# Tuning a nanobody against a Streptomyces TetR/AcrR family protein

The target is a Streptomyces protein containing a TetR/AcrR family transcriptional regulator C-terminal domain: MAMIKSSGAVPGDRRVRRTRAALQSAVIDLVEERDVSQISVADVVDRADVNRSTFYAHYQDVNELVEDACTSMIDDMIGFVVALDPARANPSGPPEDPVDPDPVLTAFFEHLAEHAGLYRGLLGPTGSARVIEHVRLRTTAAAHSSAYLGATADTPPPDTADPSDLPHDVPAAFAAGALLGVASDWLQRGCPRTPLEMTVLTKPLLLALSAAAITPPAP

The starting binder is a 124-residue nanobody: QVQLVESGGGLVQAGDSLRLACAASGIDFDNYLMGWFRQAPGKEREYIARIYGNFGFSYYADSVKGRYTISRDNAKNTAYLQMNSLKPEDTANYYCAAQDVEELLRGYSPPQYWGQGTQVTVSS

Here is the predicted structure of the unmutated complex.
């Protein structure tokens, strides 16, 4: 954190964020109900309780809003999942809950299952390249900083918010690619296993990767 | 000048519901992970629920999962805990907490801000 940064946002910035959040939540609700091609600007502004001019102040069309909502939802999910990581969440806190031995990985699969129709479309063969790339980059950044690949409470967070500026971390990119492959296959099959079952099957693979990984030197 | 103020506690009977509220001031509320803790007499403090993000990602301790629901209203800078099917073992002082996710990512784990607590007592 920069020592000179203000602790609060400018009020106008909060209003913009909250308006975008309302529009994004509305469109995510709507895409869970029906196909994106059946969703109009009128549907979105009615659900978000804003007017049409407010929509166009932020977005050109519904498709742009859907992609922005999905990237924002992925960012929130990654931030939340990282907050559950034992290396990051509370290194001096109480022991983990023994009922869910891997809340990080379980939360990842639970989120995908909760929005399975959306993610199957977006991460599938005819999905959004922009969303797929965003997920790949954000998942790689999370893996770079994760306990699965050797991060501890003493591991510094990345210097930058931009995932493309991270050092070339081959184990992290490998773990991210593997997780995306596992998730995409699972989604395309209609989620035939529960999120906890997926965690139990995936966790040993990540641990084996961690045991085999060589920490690359900085470029 | 950061304040978290809990309300909604009280004495209820087993099976009743209560809704706790945590009003926050002095922080950029939207960017904070909001959590609820409880501490029963003679017991260690328990992290029971947390919520983060505009899409409301939440996590619950197994002791309350299915009975409690955490939520937030960013326009009111307030987090809520809906407690249903209350049991005598839920008797505790309930604390709201706020944690800056960027600070958490840096490895600084304890919540930065705490409320003073609100007592919930469940009689049989």
């Amino acid at each position: 954190m920069a020592m000179i940064k203000s602790s609060g946002a400018v009020p106008g910035d909060r209003r913009v964020r909250r308006t975008r959040a309302a529009l994004q939540s509305a469109v995510i609700d709507l895409v869970e109900e029906r196909d994106v091609s059946q969703i109009s600007v009128a549907d979105v502004v009615d659900r978000a309780d804003v007017n049409r001019s407010t929509f166009y102040a932020h977005y050109q069309d519904v498709n742009e809003l859907v992609e922005d909502a999905c990237t924002s939802m992925i960012d929130d999910m990654i931030g939340f999942v990282v907050a559950l990581d034992p290396a990051r969440a509370n290194p001096s806190g109480p022991p983990e809950d023994p009922v869910d031995p891997d809340p990080v990985l379980t939360a990842f699969f639970e989120h995908l299952a909760e929005h399975a129709g959306l993610y199957r479309g977006l991460l599938g063969p005819t999905g959004s390249a922009r969303v797929i790339e965003h997920v790949r980059l954000r998942t790689t950044a999370a893996a770079h900083s994760s306990a699965y690949l050797g991060a501890t409470a003493d591991t510094p967070p990345p210097d930058t918010a931009d995932p493309s500026d991270l050092p070339h971390d081959v184990p992290a990119a490998f773990a991210a690619g593997a997780l995306l492959g596992v998730a995409s296959d699972w989604l395309q099959r209609g989620c035939p296993r529960t999120p906890l079952e997926m965690t139990v099957l995936t966790k040993p693979l990540l641990l084996a990767l961690s045991a085999a990984a060589i920490t690359p030197p900085a470029p | 000048q950061v304040q978290l103020v809990e309300s909604g506690g009280g004495l209820v009977q087993a099976g009743d519901s209560l809704r706790l509220a945590c009003a926050a001031s002095g922080i950029d509320f939207d960017n904070y992970l909001m959590g609820w803790f409880r501490q029963a007499p003679g017991k260690e403090r328990e992290y029971i629920a947390r919520i983060y993000g505009n899409f409301g990602f939440s996590y619950y301790a197994d002791s309350v999962k299915g009975r409690y629901t955490i939520s937030r209203d960013n326009a009111k800078n307030t987090a809520y805990l809906q407690m249903n099917s209350l049991k005598p073992e839920d008797t505790a002082n309930y604390y709201c907490a706020a944690q800056d996710v960027e600070e958490l990512l840096r490895g600084y784990s304890p919540p930065q801000y705490w409320g003073q607590g609100t007592q919930v007592t469940v009689s049989s």

The site is mostly helical. The binder's CDR1 loop faces a basic patch formed by target R14, R17 and R18. CDR2 lays aromatic side chains across the target surface around M73, D76 and F80, while CDR3 reaches target V82, A83 and R88. Numbering is sequential along each chain and follows no antibody scheme.

All structures and binding changes here are computational predictions, with nothing measured in the lab. Each design adds substitutions to the best design so far and is compared with it.

## 1. Q99E + L104I

With Q99E + L104I in CDR3, the design ranks better than the starting nanobody. L104 rests against target A83 and R88, whereas isoleucine, which branches closer to the backbone, meets V82 and A83. Position 99 has no stable target contact either way. The binder shifts, and its F55 loses a backbone hydrogen bond to target D76. Isoleucine may suit this small nonpolar patch, but neither substitution is tested alone. Both carry forward.

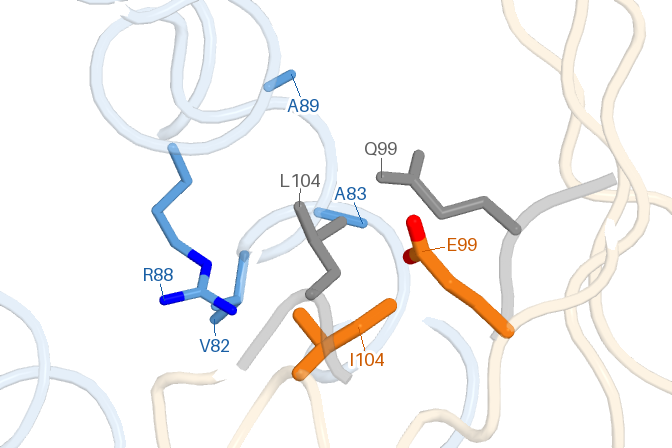
L104I and Q99E with target V82, A83, R88 and A89, showing old side chains in gray, new ones in orange and target residues in blue. The close-ups each come from a single predicted structure, whose polar contacts are dashed; some don't hold up in repeat predictions, and the text doesn't count them.

## 2. F55L + R106N

F55L + R106N scores far below the best design so far. In CDR2, the F55 ring spans target Q24, I28, S72 and M73, while the smaller leucine reaches only S25 and M73. In CDR3, N106 stays against target P157 but lacks arginine's hydrogen bond to the D159 backbone. The binder also moves, taking its D30 off target R18. Any of these losses could contribute.

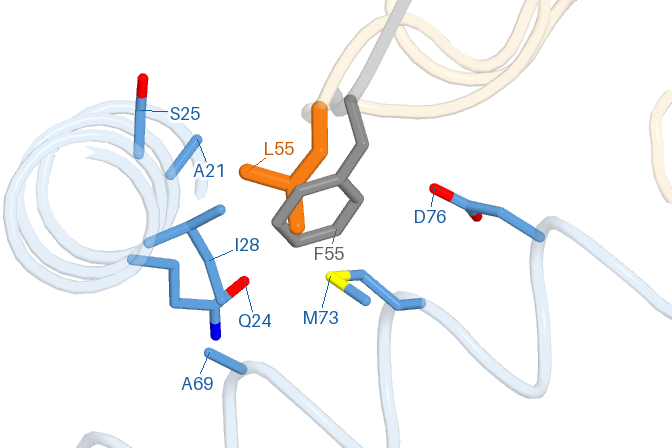
F55L among target Q24, S25, I28 and M73.

## 3. R50K + F57K

Predicted binding is much weaker with R50K + F57K in CDR2. F57 lies across target M73, D76, M77, F80 and H111. Lysine keeps only F80 and adds a salt bridge to target E114. K50 preserves a hydrogen bond to the target's A83 backbone but leaves F80. A new charge pair seems poor compensation for aromatic packing, though the two effects cannot be separated.

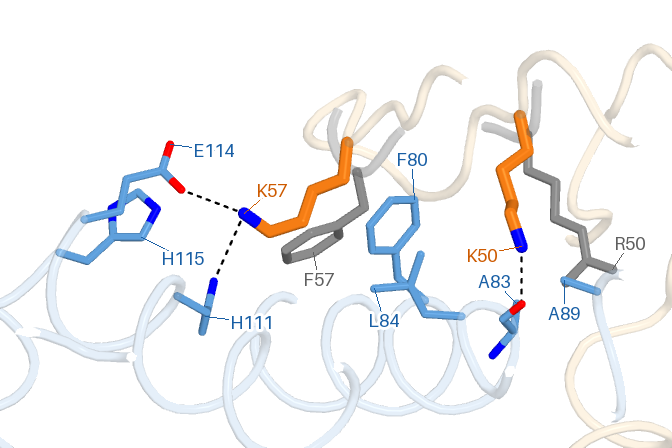
F57K and R50K with target F80, A83, H111 and E114.

## 4. E103L

E103L in CDR3 leaves predicted affinity about the same. The glutamate has no regular partner on the target, and leucine only grazes target P157, probably burying little of its nonpolar surface. Binder R106 gains a salt bridge to target D159 without evident benefit, and E103 stays.

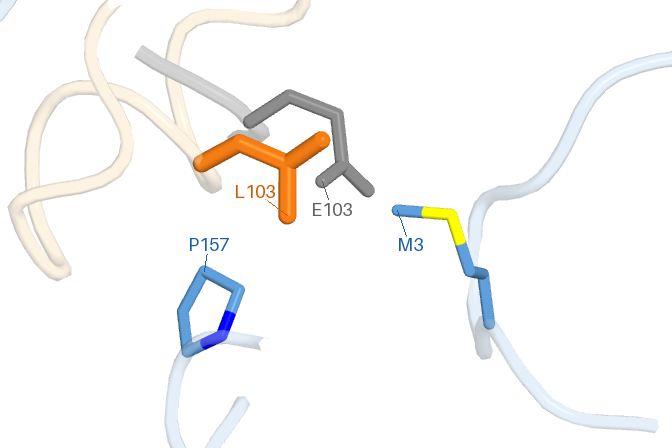
E103L with target M3 and P157.

## 5. Y52F + E103R

The design carrying Y52F + E103R ranks worse. Without its hydroxyl, the CDR2 ring still sits against target D76 and F80, and position 103 remains unengaged. Elsewhere, binder N54 loses its hydrogen bond to the target's A21 backbone, and binder L105 leaves target V82. The cost may therefore be indirect.

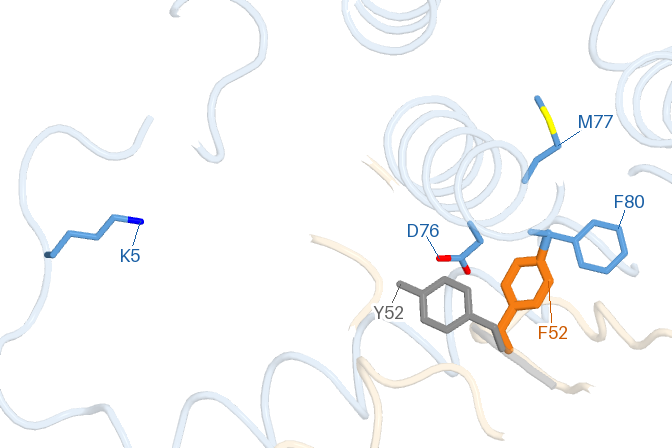
Y52F beside target D76, M77 and F80.

## 6. Y52F + E99L

Y52F + E99L is expected to reduce affinity. F52 keeps target D76 and F80 and adds G79, while neither residue at binder position 99 holds a lasting contact. The contacts do not explain the drop, but Y52F is shared with the previous design, which casts suspicion on it.

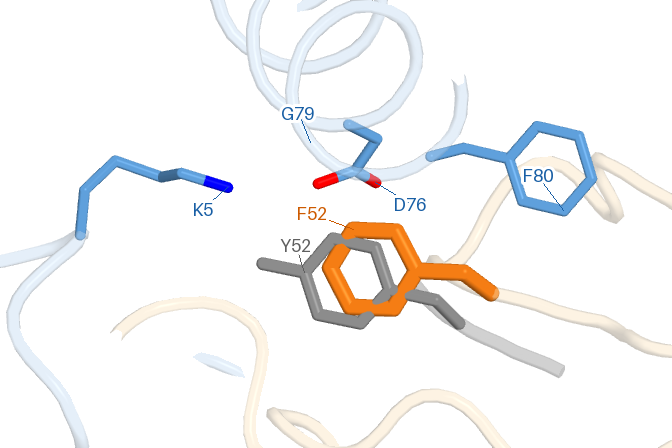
Y52F beside target D76, G79 and F80.

## 7. G53P

Predicted affinity decreases sharply with G53P. This CDR2 glycine only brushes target D76, and with proline the binder cannot be placed reliably, so there are no new contacts to interpret. Glycine allows backbone angles that proline forbids, and the loop may need that freedom to position its neighboring aromatic rings.

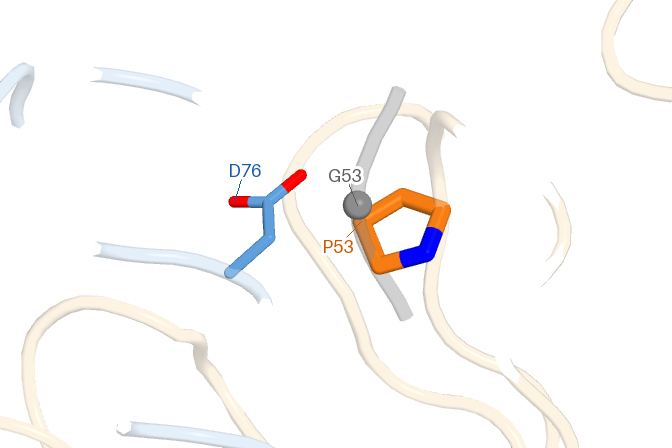
G53P with target D76.

## 8. G53D + Y108H

G53D + Y108H ranks far worse. D53 finds no stable partner. In CDR3, H108 replaces tyrosine's glancing contacts with packing against target P157 and a backbone hydrogen bond to target R88. Other contacts appear too, but binder Y52 loses target F80 and binder N54 loses target A21. Aspartate may distort CDR2 or be repelled by target D76, although Y108H could share the blame.

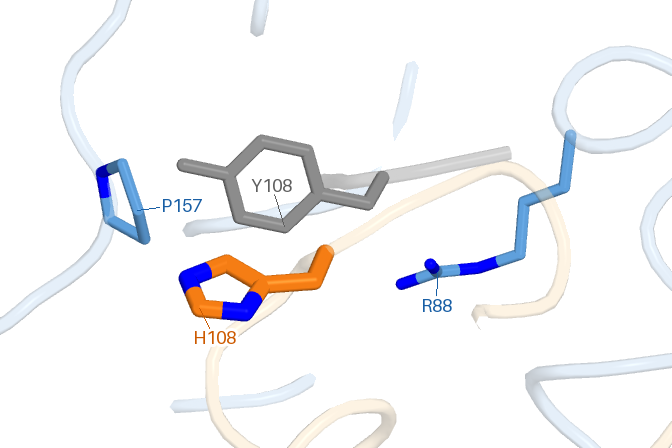
Y108H with target R88 and P157.

## 9. D28P + F57L

With D28P + F57L, predicted binding is weaker. In CDR1, D28 contacts target A9 and forms a salt bridge with R17, whereas uncharged proline merely skims G8. L57 retains target D76, M77 and F80 but misses M73 and H111. Binder D30 and N77 also lose contacts with target R18. Both the missing charge and the smaller side chain are plausible costs.

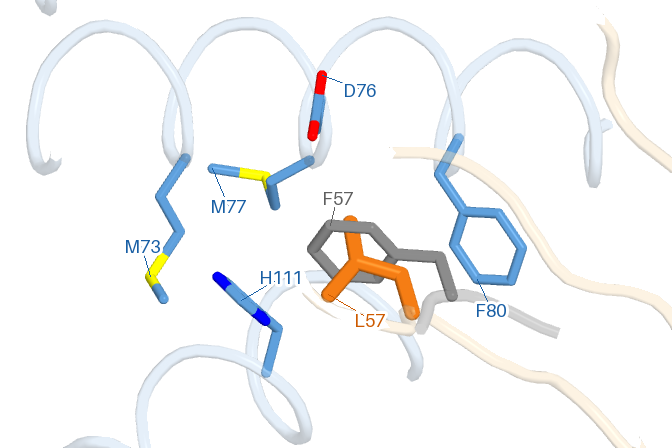
F57L among target M73, D76, M77, F80 and H111.

## 10. G107W

G107W scores about level with the best design so far. Where this CDR3 glycine has no consistent contact, tryptophan leans on target P157, and neighboring binder Y108 engages target D85 and R88. Meanwhile, binder D30 and N77 lose contacts with target R18. The gains and losses may cancel, and the substitution is not kept.

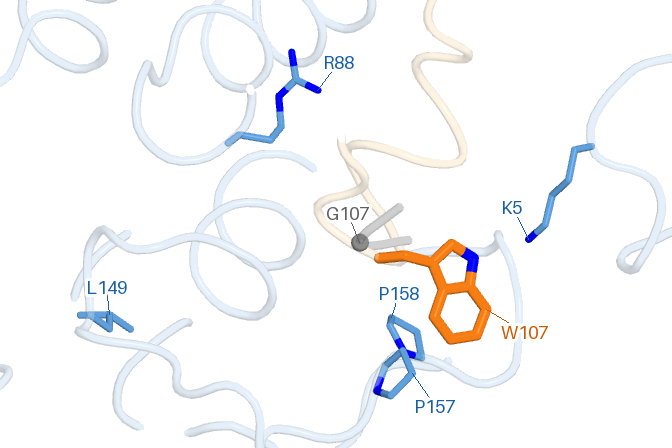
G107W with target R88, L149, P157 and P158.

## 11. S109N

Predicted affinity increases with S109N in CDR3. Serine and asparagine, both polar, make only light contact with target R88. Binder L105 gains target G79, while binder D30 loses its packing against target R18 and binder R50 its hydrogen bond to the target's A83 backbone. These contacts offer no clear explanation, though CDR3 may settle differently. S109N carries forward.

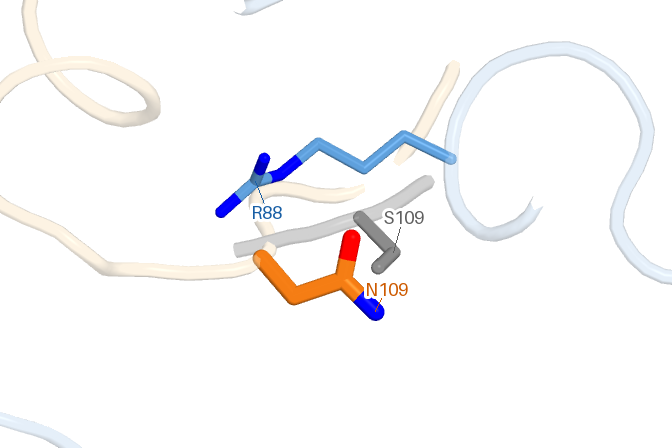
S109N next to target R88.

## 12. S58T

S58T makes little difference to predicted binding. Both side chains sit at the fringe of target F80, so threonine's extra methyl group apparently finds little to do at this CDR2 position. Serine stays.

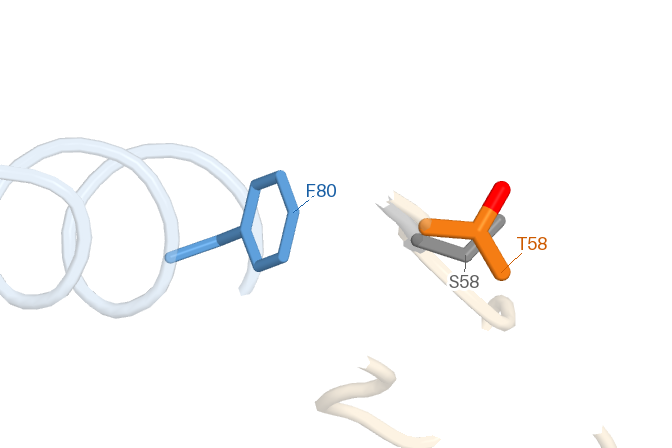
S58T next to target F80.

## 13. Y59L

Y59L in CDR2 is expected to enhance affinity. Tyrosine lies against target F80 and L84; leucine keeps F80 and trades L84 for P103. Binder F55 also regains its backbone hydrogen bond to target D76. A compact aliphatic side chain may fit this hydrophobic corner better and help the loop seat itself. Y59L joins the best design so far.

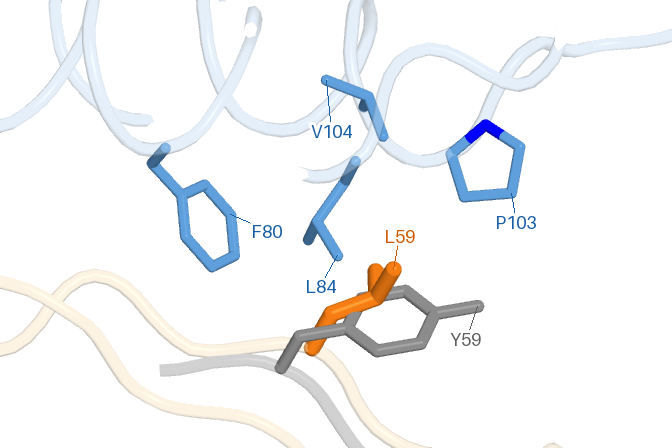
Y59L among target F80, L84, P103 and V104.

## 14. D30Y + V101A

D30Y + V101A scores far below the best design so far. In CDR1, tyrosine touches target R18 and A21 but cannot form aspartate's salt bridge to R18. In CDR3, the shorter alanine gives up valine's contact with target G79. The binder repositions, breaking links that include binder N74 to target R18 and a salt bridge now present between binder E99 and target R88. Either substitution could drive the decline.

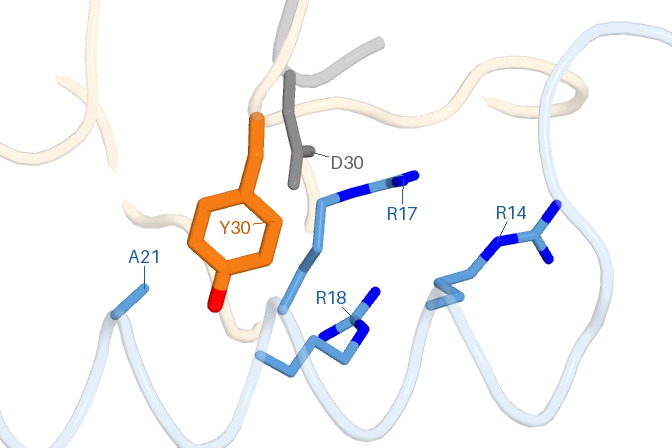
D30Y with target R14, R17, R18 and A21.

## 15. R50M + L105K

For R50M + L105K, predicted affinity decreases greatly. M50 keeps arginine's contact with target L84 and adds F80. L105 nestles against target G79 and V82, but lysine only skirts V82 and P157. The binder shifts, and its L33, L59 and N109 lose contacts with target F80, P103 and R88, respectively. A charge on a nonpolar patch is a likely cost, though removing R50 may also matter.

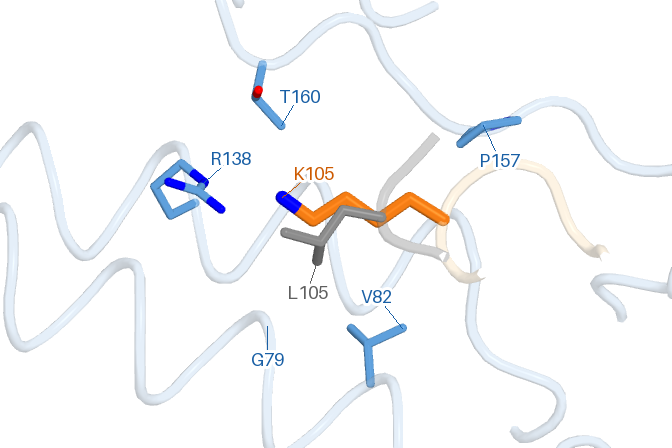
L105K with target G79, V82, R138 and P157.

## 16. Y52F

On its own, Y52F ranks far worse. Both rings contact target D76, G79 and F80, yet binder L105 loses target G79 and binder N109 loses its hydrogen bond to target R88. This isolates the hydroxyl as important, consistent with designs 5 and 6. It has no evident hydrogen bond to the target, so it may instead help organize the binder's loops.

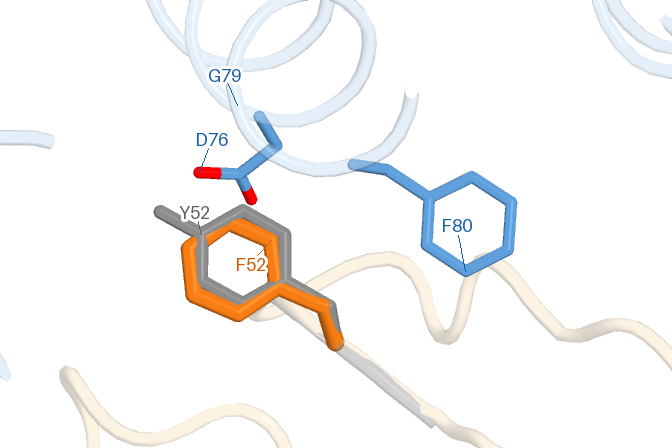
Y52F against target D76, G79 and F80.

## 17. F29Y + D30E

Predicted binding is essentially unchanged by F29Y + D30E in CDR1. Neither ring at position 29 engages the target consistently. The longer E30 keeps aspartate's salt bridge to target R18 and adds one to R17, suggesting that charge matters more here than length. Neither substitution is kept.

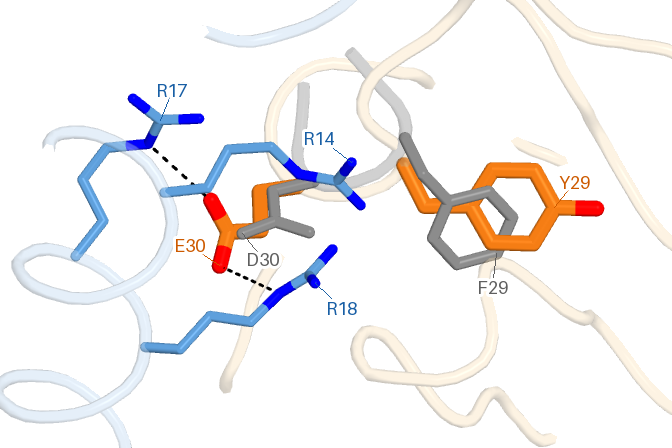
D30E and F29Y with target R14, R17 and R18.

## What this target wants from a binder

The best design overall is design 13, which combines Q99E + L104I + S109N + Y59L. It ranks far better than the starting nanobody, and its interface is predicted with confidence.

Its sequence is: QVQLVESGGGLVQAGDSLRLACAASGIDFDNYLMGWFRQAPGKEREYIARIYGNFGFSLYADSVKGRYTISRDNAKNTAYLQMNSLKPEDTANYYCAAEDVEEILRGYNPPQYWGQGTQVTVSS

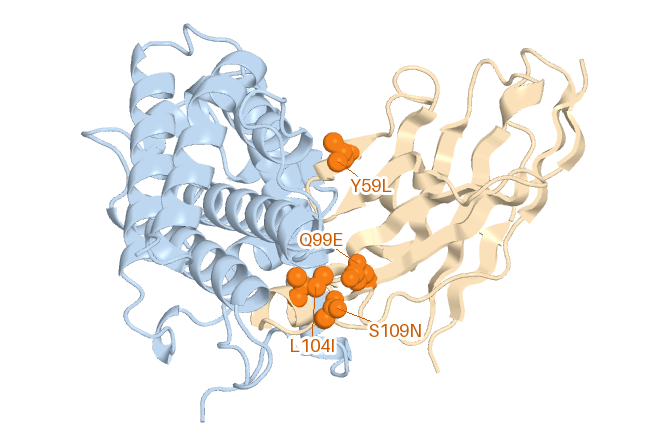
The whole final complex, with the target in pale blue, the binder in pale orange and side chains that differ from the start as orange spheres.

The predictions favor an aromatic CDR2 covering the target surface from M73 to F80. Tyrosine at binder position 52 and glycine at 53 have support from single substitutions. The case for F55, F57 and R50 rests on paired changes and is less certain. At position 59, leucine is preferred to tyrosine.

In CDR1, they favor acidic side chains at 28 and 30 facing target R17 and R18, with aspartate or glutamate tolerated at 30. In CDR3, they favor nonpolar V101, I104 and L105 over target G79, V82 and A83, with E99 and N109 as polar partners for target R88. Of these, only N109 is tested alone.

The changes to avoid, by these predictions, are shrinking the rings at binder positions 55 and 57, removing the Y52 hydroxyl, replacing G53, neutralizing the CDR1 acids and putting lysine on hydrophobic patches. Extra bulk at the margins, as in S58T or G107W, brings no predicted gain.